# Interface mutations in a minibinder against Rpo7

The target is DNA-directed RNA polymerase subunit Rpo7 from Saccharolobus solfataricus.

Target sequence: MYKLIKARSIVRIPPNEFGKPLNEIALNELRQQYQEKILKDLGLVLAILNVKTSEEGILVFGDGATYHEVEFDMITYVPVVQEVVEGEVLQVDNYGIFVNLGPMDGLVHISQITDDTLKYDNVRGIIFGEKSKKVIQKGDKVRARVISVASTVTGRLPRIALTMRQPYLGKLEWITQTKK

Starting binder sequence: SLEAAISEALEKLIHLSTDAAEGKPGVTRAVVERAQRRVDELEERVVRERAPKETREAMKILKWIMFLVKTLYSMMQ

Predicted starting complex, target first:
């Protein structure tokens, strides 16, 4: 799920940045600090927006820089078990497919693609069902549900497990033909 | 400004995606189509005004959320 978070922080502005627009300096500092980082309970930071920097700065003893209060918005993404997601197949392997969801990637294990018996063709780089004639390949658009999210180490992207074996899930080509 | 318009659109789309995920009746075809037209308009501005990297990144996120909204809406049907 995506979130908009209104935040307040303090930005250090070093002397070599003096004279530049405050919001431009603050945006760069906030991006270095937060962009593409995973924040506990807030998720993966995708964007920093609407930076408003106090014109009044303070000096800290022994530091030539000025410190300014800043208000800003963050857009974050948190994968949530049971949420429906859509994405594009990045890679096909014998054990399943990797799907880009936009902000993050997930894995659909081969047993979670369809109820059908599926085979992997390493020459063509596809997974296919001989009975159903269904094919999954790189670039395909798919709809899936998050079945587990495993956080491993602080600061690393979580492992997202997906399924397509539920009603209205699967390759979009397969779904749109049913219209219900 | 363009950044401010994109930020406003992001906030509205995030709320719309939450409403769609919860199956709320206010998520109608007209609402979804209006949101899509707004996203298309903002993308055109991003190209025309040669927006900076940060604004283009925000526009990409806006498109991801718009795609999610359309997915959730189609599942309500």
């Amino acid at each position: 799920m995506y979130k908009l978070i209104k935040a307040r922080s303090i930005v250090r502005i070093p002397p070599n940045e003096f004279g530049k627009p405050l919001n431009e300096i603050a945006l760069n500092e906030l991006r270095q600090q937060y962009q593409e980082k995973i924040l506990k309970d807030l998720g993966l930071v995708l964007a920093i927006l609407n930076v408003k920097t106090s014109e009044e700065g303070i000096l800290v003893f022994g530091d030539g820089a000025t410190y300014h209060e800043v208000e800003f918005d963050m857009i974050t993404y948190v994968p949530v078990v049971q949420e429906v997601v859509e994405g594009e197949v990045l890679q096909v392997d014998n054990y399943g497919i990797f799907v880009n969801l936009g902000p993050m990637d997930g894995l659909v294990h081969i047993s979670q693609i369809t109820d059908d018996t599926l085979k992997y063709d390493n020459v063509r780089g596809i997974i296919f069902g001989e009975k159903s004639k269904k094919v999954i390949q790189k670039g395909d658009k798919v709809r899936a549900r998050v079945i587990s999210v495993a956080s491993t180490v602080t600061g690393r992207l979580p492992r997202i497990a997906l399924t397509m074996r539920q009603p209205y899930l699967g390759k979009l080509e397969w779904i749109t033909q049913t219209k219900k | 400004s363009l950044e401010a318009a994109i930020s406003e659109a992001l906030e509205k789309l995030i709320h719309l995606s939450t409403d769609a995920a919860e199956g709320k009746p206010g998520v109608t075809r007209a609402v979804v189509e209006r949101a899509q037209r707004r996203v298309d308009e903002l993308e055109e501005r991003v190209v025309r005004e040669r927006a900076p990297k940060e604004t283009r990144e925000a526009m990409k996120i806006l498109k991801w959320i718009m795609f999610l909204v359309k997915t959730l809406y189609s599942m309500m049907q």

All structures here are predicted, and every outcome is computed from their interfaces rather than measured.

## Binder helices 1 and 3 against the target's strands

Thr71→Arg, on binder helix 3, scores below the starting design. Thr71 hydrogen-bonds to target Glu86 and rests against target Arg143. The arginine instead bonds to the backbone of target Val84 and lies along Val84, Val85 and Glu86. Elsewhere, binder Ser7 loses its hydrogen bond to target Asn50. A long, positive side chain may be a poor fit so near target Arg143. The starting design remains the incumbent.

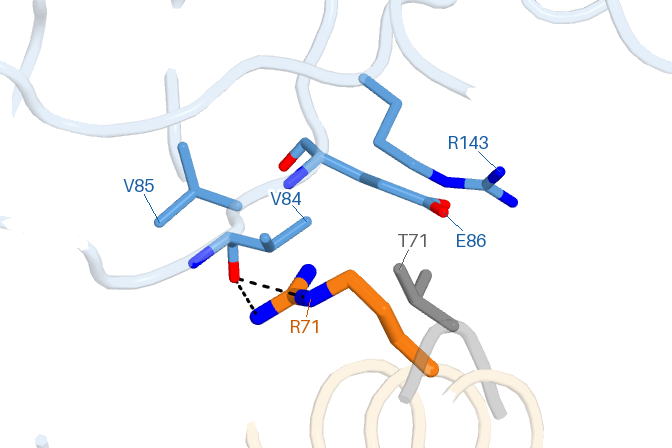
Thr71→Arg with target Val84, Val85, Glu86 and Arg143, showing the old side chain in gray, the new one in orange and target residues in blue. The close-ups each come from a single predicted structure, whose polar contacts are dashed; the text follows the consensus of the predictions, so the two can differ.

With Ile14→Val, on helix 1, the modelled interface improves slightly, and this variant becomes the incumbent. Both side chains sit against target Tyr2, Lys3, Leu4 and Ile75, so the smaller one appears sufficient. Binder Leu10 gains contact with target Leu49, and binder Glu11 replaces Ser7 in bonding to target Asn50, while approaching the like-charged target Asp73. Binder Glu57 loses its salt bridge to target Arg31. These mixed shifts do not clearly explain the gain.

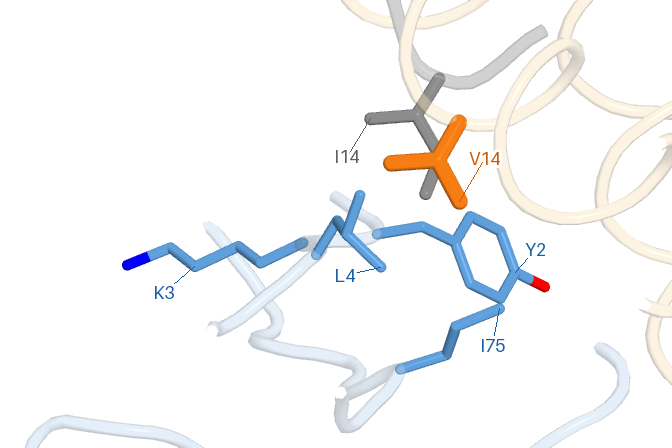
Ile14→Val with target Tyr2, Lys3, Leu4 and Ile75.

Met75→Leu, near the end of helix 3, is predicted to be harmless but brings no gain, and is not kept. Methionine touches target Val84, Arg143 and Tyr168, and leucine retains Val84 and Tyr168. Binder Tyr73 and Gln77 also form hydrogen bonds to the target's C-terminal lysines. Either hydrophobic side chain seems able to cover this patch.

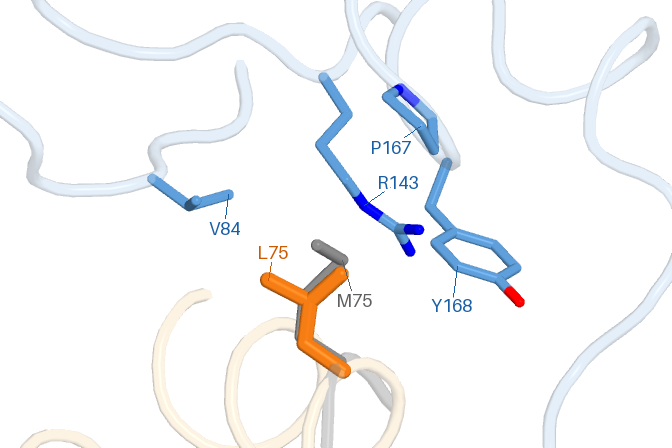
Met75→Leu with target Val84, Arg143, Pro167 and Tyr168.

## The middle of binder helix 3 and the adjoining face of helix 1

Glu11→Ser + Trp64→Leu scores far below the incumbent and is dropped. In the incumbent, Glu11 on helix 1 touches target Leu4 and bonds to Asn50, while Trp64 on helix 3 lies against the target loop at Gly102 and Pro103. The mutated binder cannot be placed reliably on the target, so its contacts cannot be interpreted, and this variant alone does not separate the two mutations.

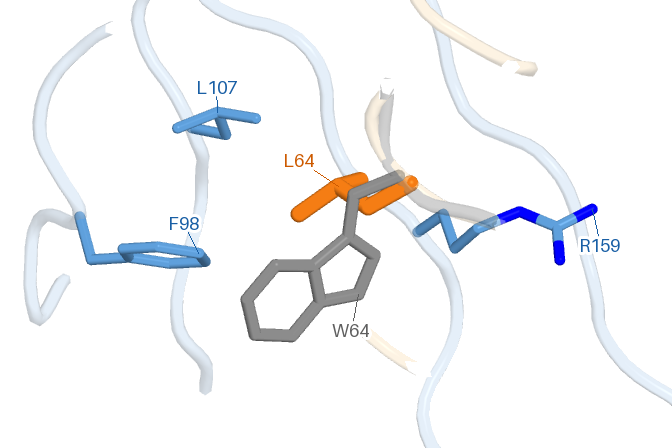
Trp64→Leu in the double variant, with the old binder laid onto the new pose and target Phe98, Leu107 and Arg159 drawn.

Trp64→Leu alone is predicted to be severely damaging, and the incumbent stands. Again the binder's position is uncertain, so this mutation suffices for a large loss without any change at Glu11. Glycine exposes the backbone and proline offers a nonpolar ring, which makes target Gly102 and Pro103 a natural seat for a broad, flat indole. Leucine is hydrophobic too, but probably lacks the area and shape to anchor the helix there.

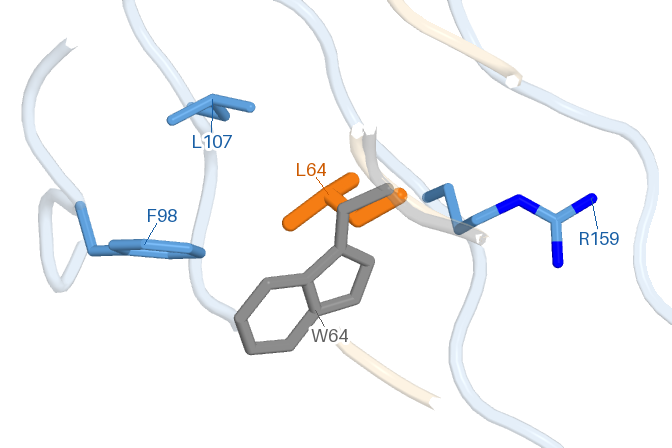
Trp64→Leu alone, with the old binder laid onto the new pose and target Phe98, Leu107 and Arg159 drawn.

For Glu54→Asp + Ile65→Val + Leu68→Met, all on helix 3, the predicted effect is strongly negative, and none is carried forward. Asp54 stays against target Arg31 and adds a salt bridge to it, while Val65 and Met68 still touch target Tyr2. The losses appear elsewhere: binder Leu10 leaves target Ile75, binder Thr71 leaves target Arg143, and binder Glu11 no longer bonds to target Asn50, although binder Trp64 now reaches target Leu46. Together, these conservative mutations may alter how the helices sit, but none can be singled out.

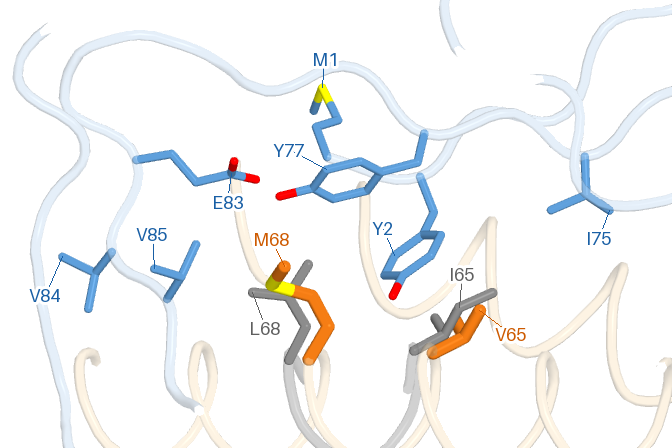
Leu68→Met + Ile65→Val with target Met1, Tyr2, Ile75, Tyr77, Glu83, Val84 and Val85.

His15→Met, on helix 1, scores about level with the incumbent and is not adopted. Histidine and methionine each only graze target Leu4, and binder Thr71 loses contact with target Arg143. Position 15 probably lies too far toward the rim for a more hydrophobic side chain to bury useful surface.

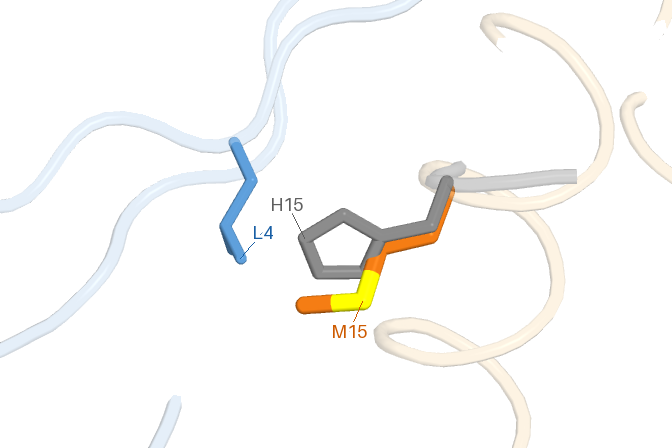
His15→Met with target Leu4.

## Binder helix 3 near target Glu36 and the Val84–Glu86 strand

Glu57→Arg + Thr71→Leu + Met75→Leu is predicted to be advantageous and becomes the incumbent. Glu57 places a negative charge near target Glu36, whereas Arg57 forms a salt bridge with Glu36, touches Gln35 and hydrogen-bonds to the backbone of target Leu46. Binder Glu54 also gains a salt bridge to target Arg31 and a hydrogen bond to Gln35.

Further along the helix, Leu71 gives up threonine's hydrogen bond to target Glu86 but spreads across Val84, Val85, Glu86 and Arg143. Leu75 touches only target Val84, and binder Ser74 loses its bond to target Arg143. Relief of charge repulsion and broader nonpolar contact are both plausible contributors, while Met75→Leu makes little difference on its own.

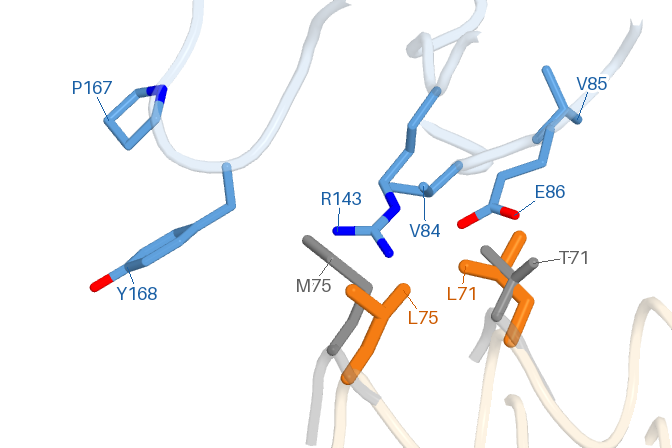
Thr71→Leu + Met75→Leu with target Val84, Val85, Glu86, Arg143, Pro167 and Tyr168.

Phe67→Lys + Leu71→Thr has a roughly neutral predicted effect, leaving the incumbent in place. Lys67 keeps phenylalanine's contact with target Glu86 and adds a hydrogen bond to its backbone. Thr71 loses contact with target Val84 and Val85 but bonds to Glu86 again, and binder Ser74 regains its bond to target Arg143. Polar contacts appear able to stand in for nonpolar ones along this strand.

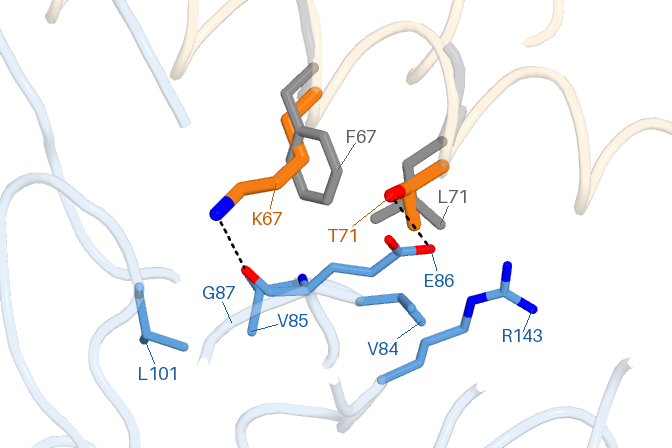
Leu71→Thr + Phe67→Lys with target Val84, Val85, Glu86, Gly87, Leu101 and Arg143.

Leu71→Thr by itself scores about the same as the incumbent, so Leu71 stays. Leucine's wider coverage is again exchanged for hydrogen bonds, from Thr71 to target Glu86 and from binder Ser74 to target Arg143. Since this reversal and the single Met75→Leu mutation both change little, Glu57→Arg is the likeliest source of the earlier gain, although that is an inference by elimination.

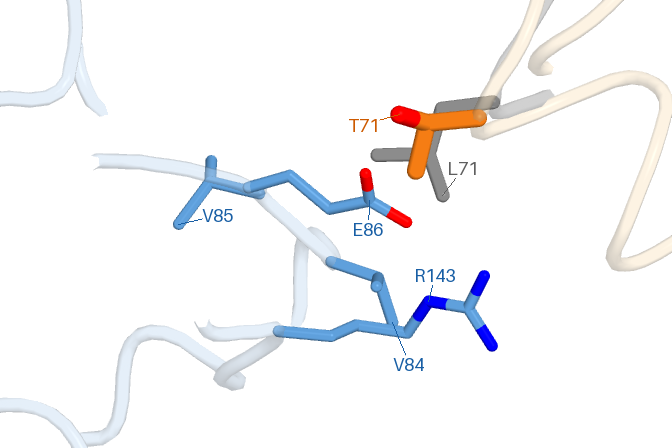
Leu71→Thr with target Val84, Val85, Glu86 and Arg143.

## Binder side chains facing target Leu4, Leu46 and Val84

Glu11→Val + Phe67→Lys scores slightly above the incumbent and replaces it. Val11 keeps the contact with target Leu4, giving up both the hydrogen bond to Asn50 and the negative charge near Asp73. Phe67 rests against target Glu86, but here Lys67 has no consistent partner on the target. A small nonpolar residue should suit a site between a leucine and an aspartate, and Phe67→Lys shows no evident benefit alongside Thr71. This points tentatively to Val11, though its effect is not isolated.

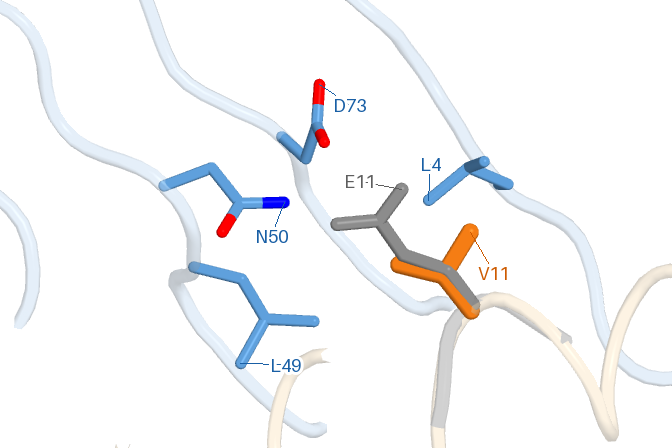
Glu11→Val with target Leu4, Leu49, Asn50 and Asp73.

Leu71→Val is predicted to be tolerated, without a gain that would displace the incumbent. The shorter side chain keeps target Val84 and Glu86 but no longer reaches Val85 or Arg143. Among shifts elsewhere, binder Ala21 meets target Met1 and binder Arg57 bonds to target Gln35. Full coverage of the strand by position 71 appears unnecessary.

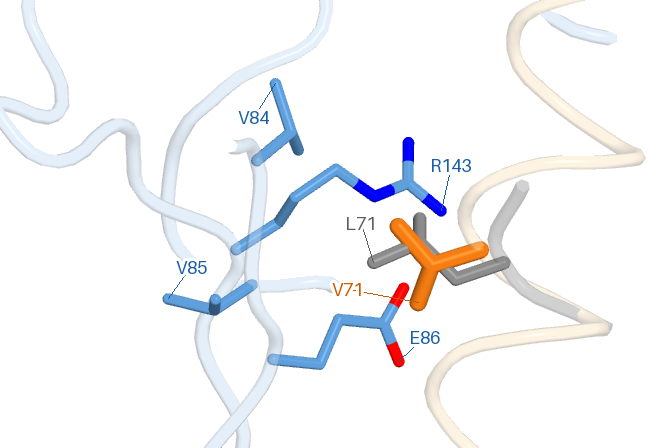
Leu71→Val with target Val84, Val85, Glu86 and Arg143.

With Arg57→Trp, the modelled interface neither improves nor deteriorates appreciably, and Arg57 is retained. Tryptophan, also a hydrogen-bond donor, preserves the bond to the backbone of target Leu46, but loses the contacts with Gln35 and Glu36, including the salt bridge. That bridge therefore seems dispensable. What arginine and tryptophan share may matter more: both can donate to the backbone, and neither brings a negative charge toward target Glu36.

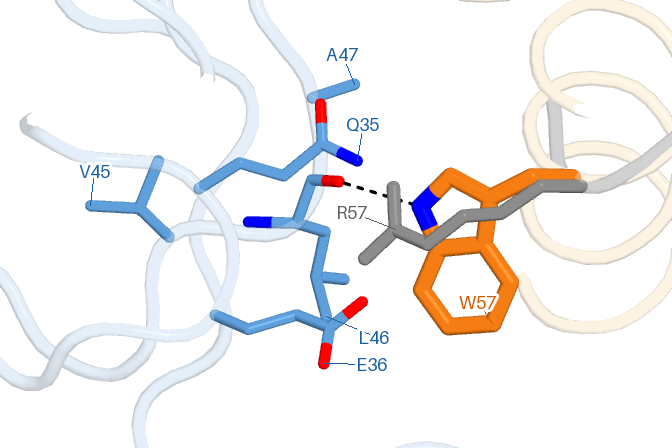
Arg57→Trp with target Gln35, Glu36, Val45, Leu46 and Ala47.

Leu75→Phe scores on a par with the incumbent and is not kept. Leucine touches only target Val84, whereas the aromatic ring also reaches Arg143 and Tyr168, and binder Lys67 settles against target Glu86. The extra contact brings no clear predicted benefit, consistent with a helix end where any of the hydrophobic residues tried is adequate.

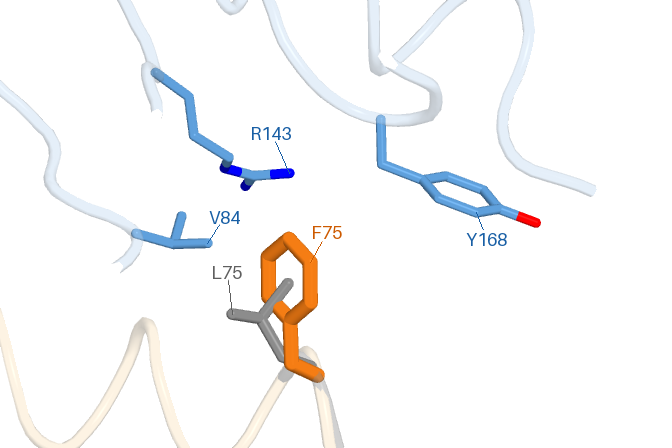
Leu75→Phe with target Val84, Arg143 and Tyr168.

## The target's N-terminus and the binder's periphery

Ser7→Ala + Val47→Glu + Leu68→Tyr is predicted to be neither helpful nor harmful, so the incumbent is unchanged. Position 7, on helix 1, only brushes target Leu49 and Asn50 with either residue, and position 47, on helix 2, makes no stable contact before or after. Tyr68, on helix 3, keeps leucine's contact with target Tyr2, extends to Met1 and Glu83, and hydrogen-bonds to Glu83. Opposing effects could be hidden within the combination.

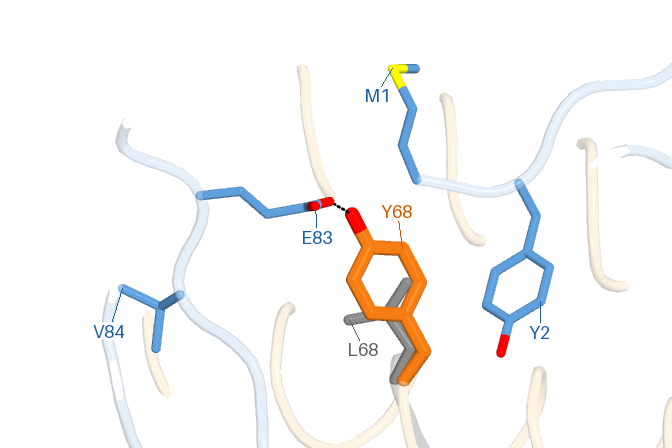
Leu68→Tyr in the triple variant, with target Met1, Tyr2, Glu83 and Val84.

Taken alone, Leu68→Tyr scores close to the incumbent, and Leu68 stays. Tyrosine makes the same added contacts with target Met1 and Glu83, which suggests that the mutations at positions 7 and 47 mask no substantial benefit. The new hydrogen bond may only repay the cost of removing water from the hydroxyl and carboxylate groups.

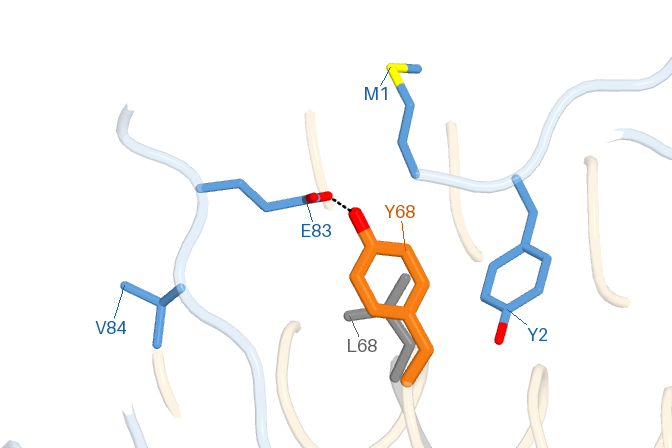
Leu68→Tyr alone, with target Met1, Tyr2, Glu83 and Val84.

## The whole interface

The best design overall carries Glu11→Val + Ile14→Val + Glu57→Arg + Phe67→Lys + Thr71→Leu + Met75→Leu. It scores far above the starting design, and its interface is predicted with confidence.

Final binder sequence: SLEAAISEALVKLVHLSTDAAEGKPGVTRAVVERAQRRVDELEERVVRERAPKETRRAMKILKWIMKLVKLLYSLMQ

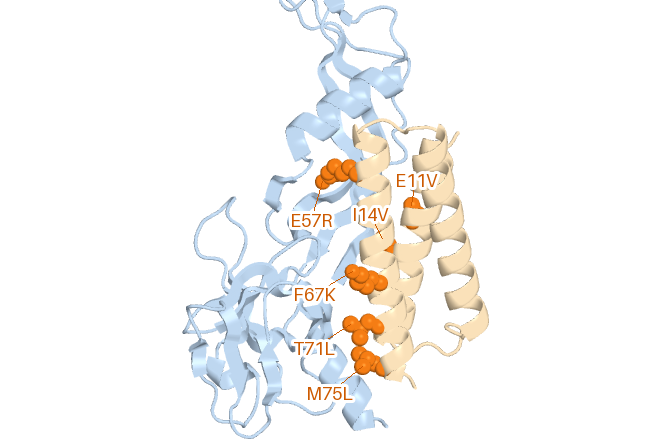
The whole final complex, with the target in pale blue, the binder in pale orange and side chains that differ from the start as orange spheres.

The predictions favor a largely nonpolar face built from two binder helices. On helix 1, Leu10, Val11 and Val14 supply compact hydrophobic side chains to the patch around target Tyr2, Leu4, Leu49 and Ile75. On helix 3, the clearest preference is for the large aromatic Trp64 against target Gly102 and Pro103. It is flanked by binder Ile61 against target Leu46, and by binder Ile65 and Leu68 against target Tyr2, with tyrosine also accepted at 68.

At the polar end, the favored design pairs binder Glu54 with target Arg31 and Gln35, and offers the backbone of target Leu46 a hydrogen-bond donor from position 57, where arginine and tryptophan serve about equally. The other end of helix 3 is more permissive, accepting leucine, valine or threonine at 71, leucine, methionine or phenylalanine at 75, and lysine or phenylalanine at 67.

The predictions argue against leucine at binder position 64, arginine at 71, and the combination of Asp54, Val65 and Met68. More tentatively, they favor keeping acidic side chains out of binder positions 57 and 11, which face the negative charges of target Glu36 and Asp73.